# Editing a minibinder against a DUF5655 domain-containing protein

A long helix with exposed hydrophobic side chains runs beside a stretch of beta strand on the target, a DUF5655 domain-containing protein from Alphaproteobacteria. This is the surface that our 94-residue minibinder covers. All structures and binding effects described here are predicted by computer, and none is measured at the bench.

Target sequence: MADIKPEPGSEEAIRAYKTILSQVIDQRPSGMRQRLADALGKHRSFVTQISSPSYSIPIPSKHLPAIFSVCHFSQAERDQFLAAYHQAHPGKISVAAGARKTRHVSLIVPDFGDDKQNAALDRAINEFIQKVTSITGKSG

Starting binder: QYYDNLNIDLGVELKYIAININQPSPNIYTETYEFGMPVRYADLLKRLAEEHAETLKEINDADVSLEMYEGEDKDGKYADIIVKIEVDLSKNNQ

Predicted starting complex, target first:
């Protein structure tokens, strides 16, 4: 039995996690958007774009730790946000720029029922990812 | 198959990666990648994605498309680059 999950449209899922962020910010003292902009090193307009469901630009994952910290996300709020974030960006891995030298990546791929074809596809995907990550510097 | 290593001189920073690999029907295989990286490296990423698609074409026909959404952070301008690869398996299934 093929188990093909329906996937929500990416804009709809992005709106969902932005709604959560906007609700959290609105429950905090006034000036929270400016404080978040300062912490991110961004203009206030960037915070408006990432926190408004009317803008389709995704929130870069590198900003999530600062968003959670500055906006004082509770654990429940973090869990709710991340569940929606992963729906919008399945398989996305949070990589904090300059913070970590290693990362763990897990992938869910289709099983074609043929071990040789499965292995060939795994190698091709892994080689592509390795080539892209090698551009970011020496990792040896 | 050997890839000449120029990565030290390129200075590309990968801020995130998101991957969705799926087979929505017996005849359609898809890969969708999202990369957060400086805008200036979009052409190199496109070349790497096309090389990957050529590897997949050893299996069957593959189509590559690329979408880019620009932004700015404390490190400068960046892009969310979405690479979509679709492979038509119908010739292999006949």
């Amino acid at each position: 039995m093929a188990d093909i999950k329906p996937e929500p449209g990416s804009e709809e899922a992005i709106r969902a996690y932005k709604t959560i962020l906007s609700q959290v910010i609105d429950q905090r003292p006034s000036g929270m958007r400016q404080r978040l902009a300062d912490a991110l090193g961004k203009h206030r307009s960037f915070v408006t774009q990432i926190s408004s469901p009317s803008y389709s630009i995704p929130i870069p994952s590198k900003h999530l730790p600062a968003i959670f910290s500055v906006c004082h996300f509770s654990q429940a709020e973090r869990d709710q946000f991340l569940a929606a974030y992963h729906q919008a960006h399945p398989g996305k891995i949070s990589v904090a720029a300059g913070a970590r030298k290693t990362r763990h990546v897990s992938l869910i791929v289709p099983d074609f029922g043929d071990d040789k074809q499965n292995a060939a596809l795994d190698r091709a995907i892994n080689e592509f990812i390795q080539k892209v990550t090698s551009i970011t510097g020496k990792s040896g | 198959q050997y890839y000449d290593n120029l990565n030290i001189d390129l200075g590309v920073e990968l801020k995130y990666i998101a991957i969705n690999i799926n087979q929505p029907s017996p005849n359609i295989y898809t890969e969708t990648y999202e990369f957060g990286m400086p805008v200036r490296y979009a052409d190199l990423l496109k070349r790497l994605a096309e090389e990957h698609a050529e590897t997949l074409k050893e299996i069957n026909d593959a189509d590559v498309s690329l979408e880019m959404y620009e932004g700015e952070d404390k490190d400068g301008k960046y892009a969310d680059i979405i690479v979509k690869i679709e492979v038509d398996l119908s010739k292999n299934n006949q």

Each round edits the best design so far, called the parent. Edits carry forward only when a variant becomes the new parent.

## Round 1: K15->E and S25->P

Binder residues K15, in the second strand, and S25, in a loop, make no lasting contact with the target. Together, the edits are predicted to be damaging. The variant has no reliable placement on the target, so neither the reversed charge nor the rigid proline can be singled out.

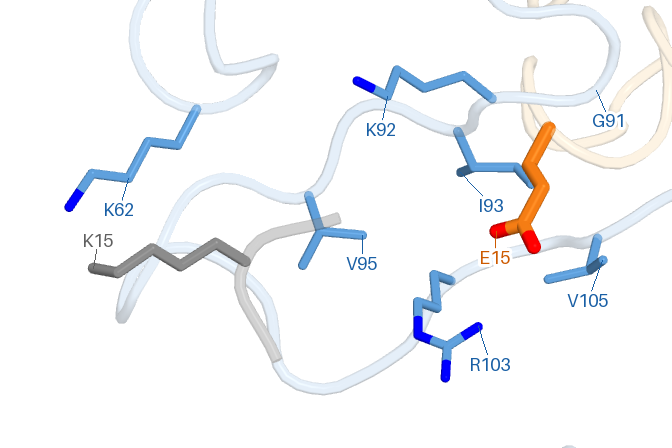
K15->E near target K62, I93, V95 and R103, with the old side chain gray, the new one orange and target residues blue. Throughout, dashed lines are the polar contacts of just the one model drawn; only those that persist from model to model count as bonds in the text.

## Round 2: E31->D and E70->F

In the binder's third strand, E31 rests against target I125, while E70 in the fourth has no consistent partner. This variant is expected to be a weaker binder. No convincing bound arrangement emerges. The shorter aspartate might fall short of target I125, but either edit could be responsible.

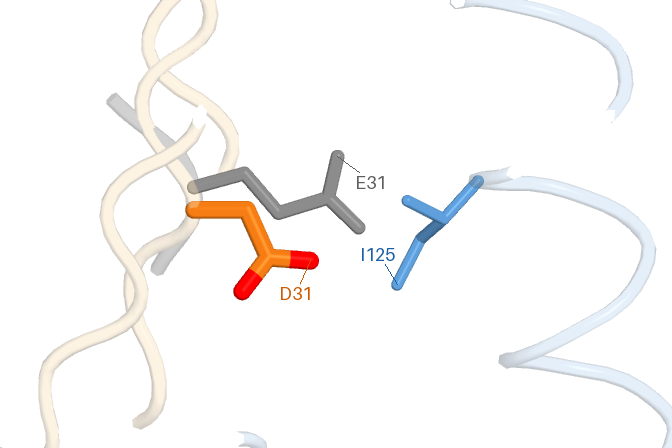
E31->D beside target I125.

## Round 3: N7->L

N7, in the binder's first strand, has no regular contact with the target. Leucine is predicted to be tolerated. The binder shifts, and L7 meets target T102 and forms a backbone hydrogen bond to target Q130, without apparent net benefit.

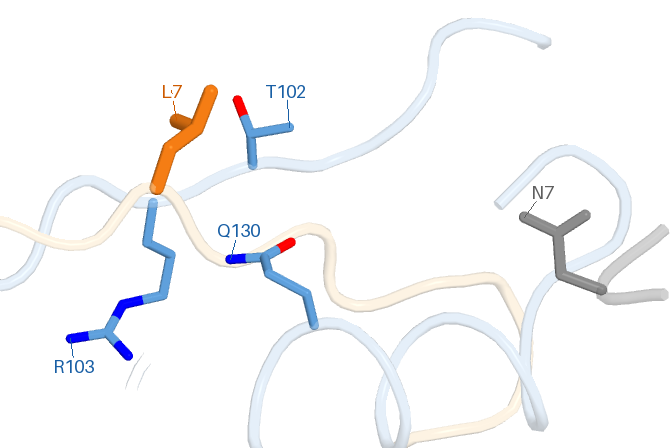
N7->L with target T102, R103 and Q130.

## Round 4: Q1->S

The binder's first residue has no firm hold on the target. With serine there, predicted binding stays level. Although the binder repositions, S1 only grazes target D111, suggesting that this terminal side chain contributes little.

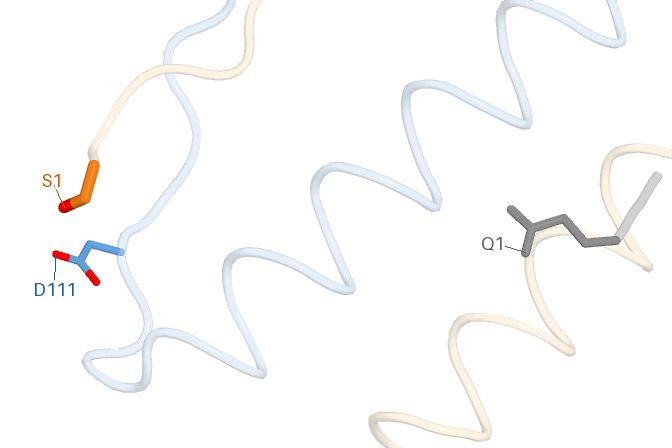
Q1->S near target D111.

## Round 5: N60->F

N60 sits on the binder's helix without a stable target partner. The edit brings a large predicted gain, and the variant becomes the parent.

F60 nestles against target F112, Q117 and L121, near the start of the long helix. Its ring probably covers a largely hydrophobic patch that a small, polar asparagine cannot. The binder also shifts, pairing the backbone of its I17 with target V95.

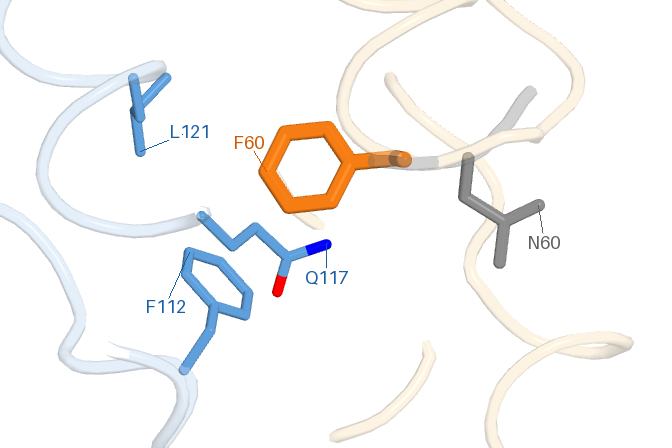
N60->F with target F112, Q117 and L121.

## Round 6: Q1->G

Binder Q1 still lacks a persistent contact. Removing its side chain makes little difference in silico. G1 brushes target V109, and hydrogen bonds appear along the binder's first strand while others vanish from its second, perhaps an even trade.

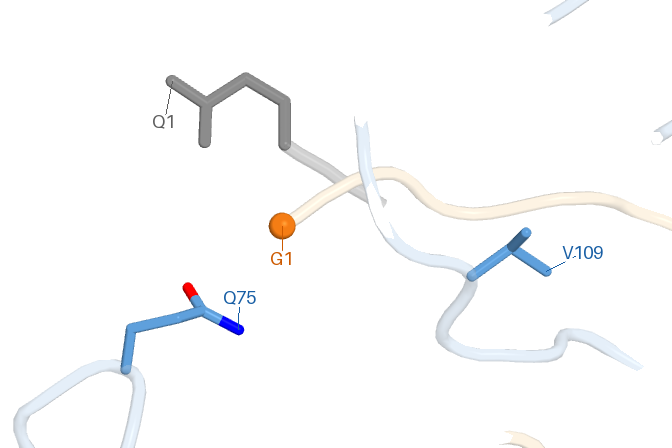
Q1->G with target Q75 and V109.

## Round 7: K15->R

In the parent, binder K15 shares a backbone hydrogen bond with target A97. Arginine is expected to bind about equally well. It keeps the positive charge but loses that bond, which therefore seems dispensable.

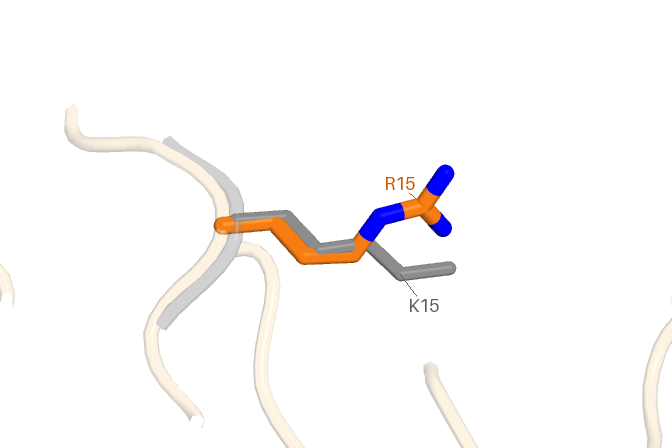
K15->R, with no target residue close enough to draw.

## Round 8: F60->Q

This edit puts a polar amide where the binder's ring meets target F112, Q117 and L121. It is predicted to diminish binding sharply. The variant no longer docks convincingly. Both asparagine and glutamine fall far behind phenylalanine here, supporting the idea that the patch needs a large nonpolar partner.

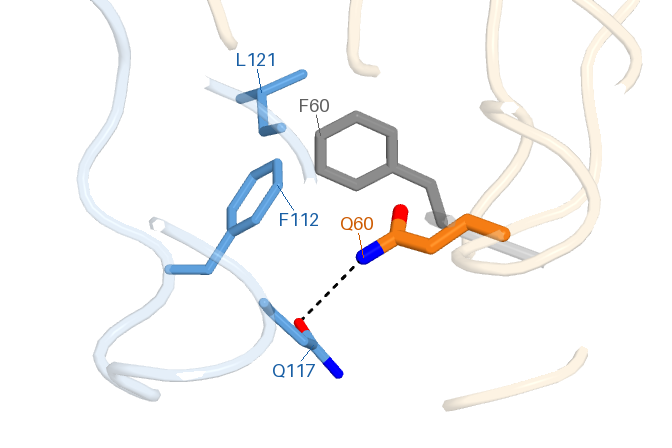
F60->Q alongside target F112, Q117 and L121.

## Round 9: L10->F

Binder loop residue L10 leans on target V95. Predicted binding holds steady with phenylalanine. The ring contacts target T133 instead, and the binder's second strand loses backbone bonds to target I93 and V95. The new contact may offset those losses.

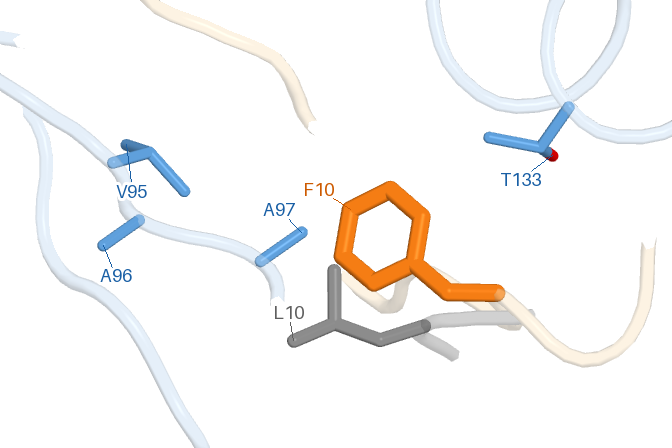
L10->F among target V95, A96, A97 and T133.

## Round 10: Y41->F and E72->M

Y41, on the binder's helix, lies against target I135 and T136, while E72, in its fourth strand, skims target G41, K42 and H43. The pair outperforms the parent in silico by a wide margin, and both edits carry forward.

F41 keeps the same partners, M72 only brushes target K42 and H43, and binder N7 gains a hydrogen bond to target H104. Both edits remove polar groups near the interface, which might make it easier to shed water, but the contacts do not reveal which matters.

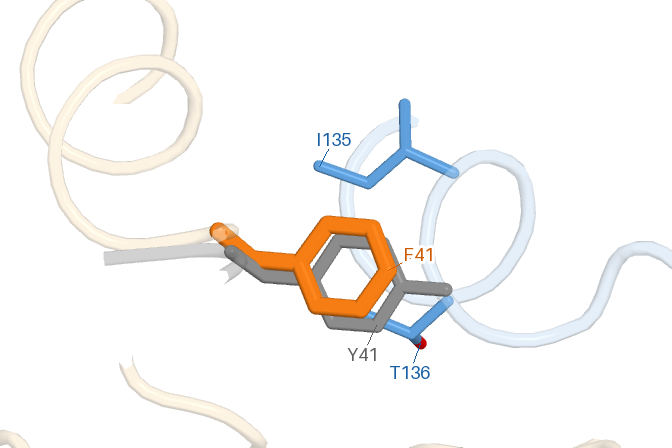
Y41->F beside target I135 and T136.

## Round 11: I8->W

I8, in the binder's first strand, touches target V95 and V105 and pairs its backbone with target R103. The result is a large predicted loss. W8 makes only glancing contact with target K101 and T102, and neighboring binder N7 loses its hydrogen bonds. Tryptophan is probably too bulky for the site and pries the strand away.

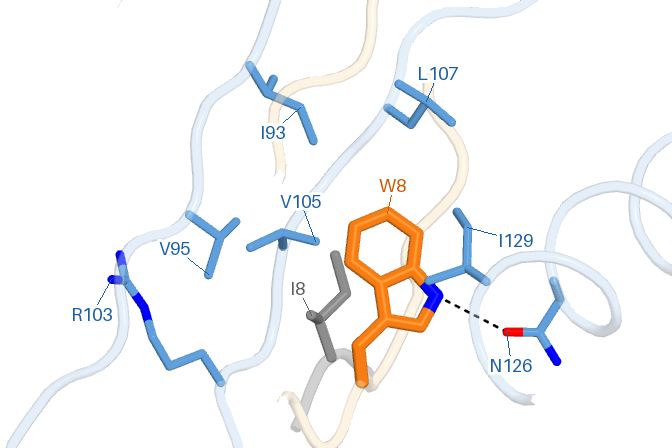
I8->W amid target V95, R103, V105 and I129.

## Round 12: D4->L

Binder D4 pairs its backbone with target L107, but its side chain sits against another negative charge, target D122. Leucine is predicted to be advantageous, and this variant takes over as parent.

L4 preserves the backbone bond and fits against target V109, D122 and I125. The likely benefit is twofold: charge repulsion disappears, and two hydrophobic target residues acquire a matching neighbor.

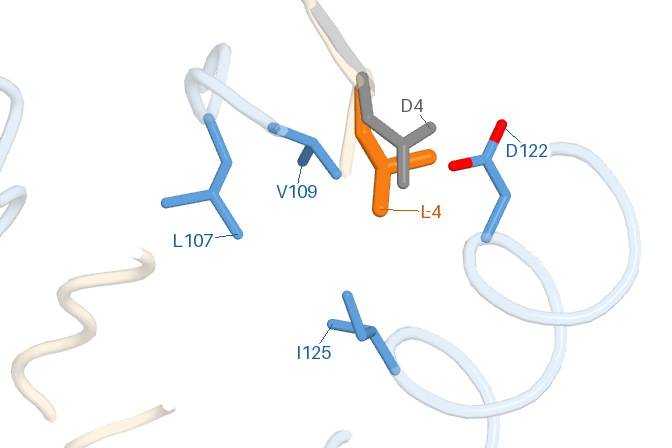
D4->L with target L107, V109, D122 and I125.

## Round 13: L44->E

L44, on the binder's helix, contacts target I135. Introducing a charge here is predicted to be tolerated. E44 keeps the contact, possibly through its methylene groups, leaving the carboxylate free to face water.

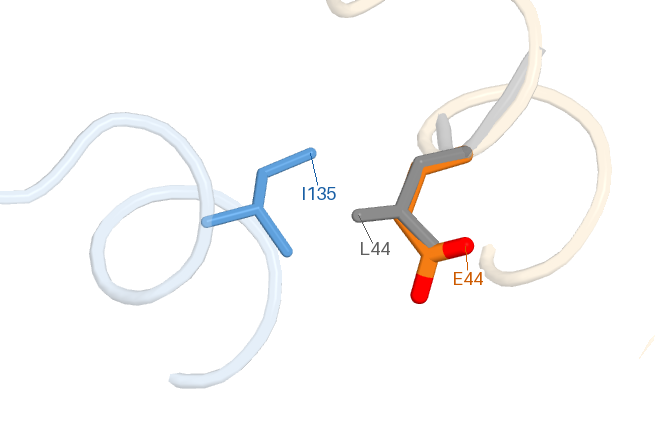
L44->E next to target I135.

## Round 14: F41->Y

This edit restores the hydroxyl to the binder ring that covers target I135 and T136. Computed binding is essentially unchanged, and Y41 holds both contacts. The hydroxyl seems unimportant, which points to E72->M as the likelier source of the gain in round 10, although methionine's faint contacts do not explain why.

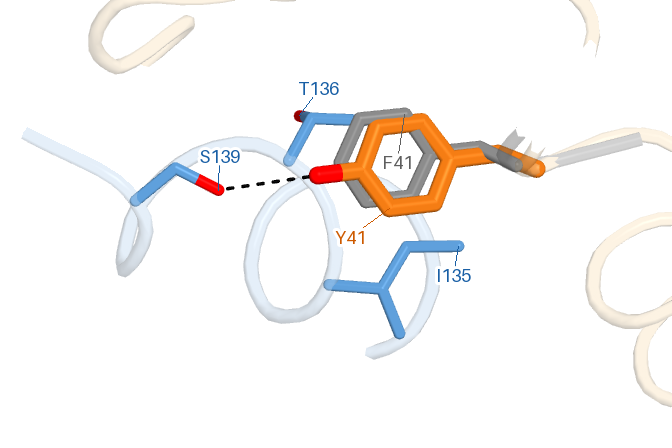
F41->Y with target I135, T136 and S139.

## Round 15: I8->G and N20->Q

Binder I8 now touches target V105 and I129 and still pairs with target R103. Binder N20 hydrogen-bonds to target H89 and P90 and rests on target K92. The double variant is expected to be a much weaker binder.

Q20 retains target H89 and K92, whereas G8 loses isoleucine's partners and binder Y2 loses its backbone pairing with target V109. A flexible glycine plausibly loosens the first strand, though N20->Q may share the blame.

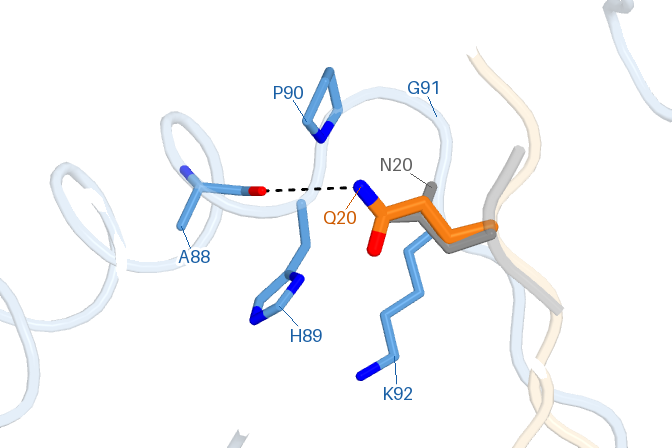
N20->Q near target A88, H89, P90 and K92.

## Round 16: A79->M

A79, in the binder's fifth strand, just reaches target K42. Methionine yields neither a predicted gain nor a loss. Its contact with that lysine is equally faint, so the extra length apparently finds nothing to fill.

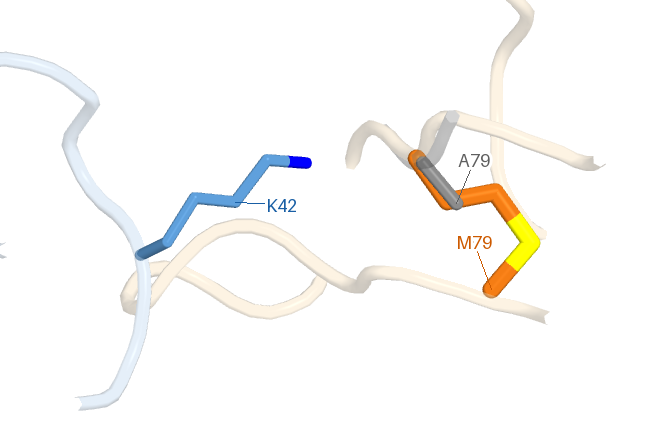
A79->M near target K42.

## Round 17: D9->A

Binder loop residue D9 lightly touches target T102 and T133. Alanine matches the parent in silico. It grazes the same residues, suggesting that the charge does little here.

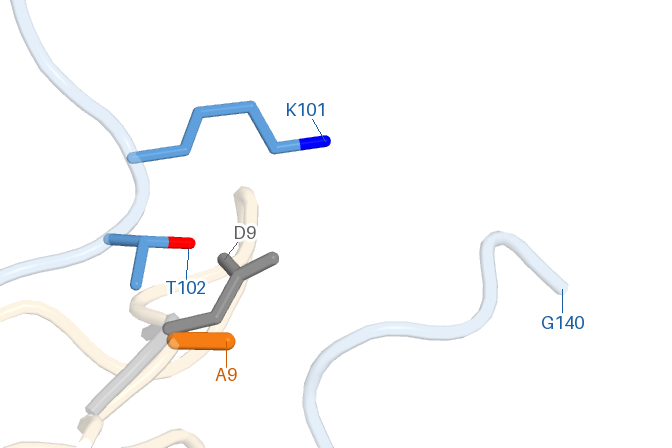
D9->A with target K101, T102 and G140.

## Round 18: L45->K

From the binder's helix, L45 presses against target F128 and V132. Lysine is predicted to be severely damaging. K45 loses both partners and hardly reaches target I135. Unlike neighboring position 44, this site seems to face squarely into the hydrophobic surface, where burying a charge is costly.

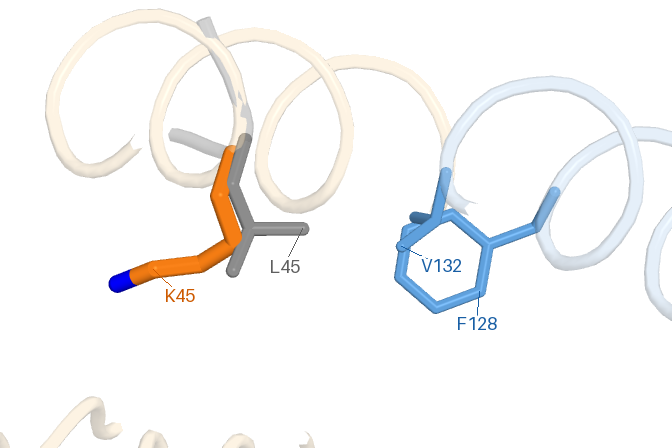
L45->K beside target F128 and V132.

## Round 19: N7->T and I17->W

Binder N7 touches target T102 and hydrogen-bonds to target H104 and Q130. Binder I17 contacts target V95 and I129. The variant underperforms in silico.

T7 keeps both hydrogen bonds. W17 exchanges target I129 for V105, and binder I19 loses target I93 and I129. Crowding by tryptophan is a plausible cause, but neither edit is tested alone.

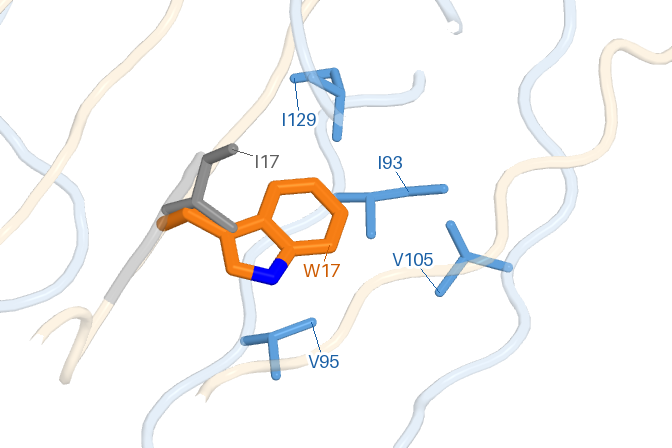
I17->W among target I93, V95, V105 and I129.

## The design with D4->L, Y41->F, N60->F and E72->M

The best design overall is the variant from round 12, which is predicted to bind far better than the start.

Final binder: QYYLNLNIDLGVELKYIAININQPSPNIYTETYEFGMPVRFADLLKRLAEEHAETLKEIFDADVSLEMYEGMDKDGKYADIIVKIEVDLSKNNQ

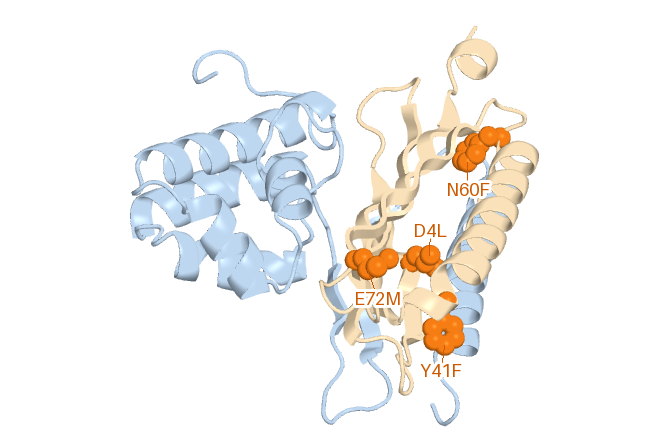
The final complex, with the target pale blue, the binder pale orange and side chains that differ from the start as orange spheres.

## What this target wants

The predictions favor hydrophobic coverage along the target's long helix. That means a large nonpolar side chain such as phenylalanine at binder position 60, facing target F112 and L121, and leucine at 45, facing target F128 and V132. Position 41 accepts either phenylalanine or tyrosine.

Along the target's strands, they favor backbone pairing supported by medium-sized aliphatic side chains: leucine at binder position 4 and isoleucine at 8, and probably at 17. Methionine at 72 looks useful, on indirect evidence. Binder positions 1, 9, 10, 44 and 79 tolerate the substitutions tried.

The choices to avoid, as modelled, are a polar amide at binder position 60, lysine at 45, an acid at 4 beside target D122, and tryptophan or, less certainly, glycine at 8.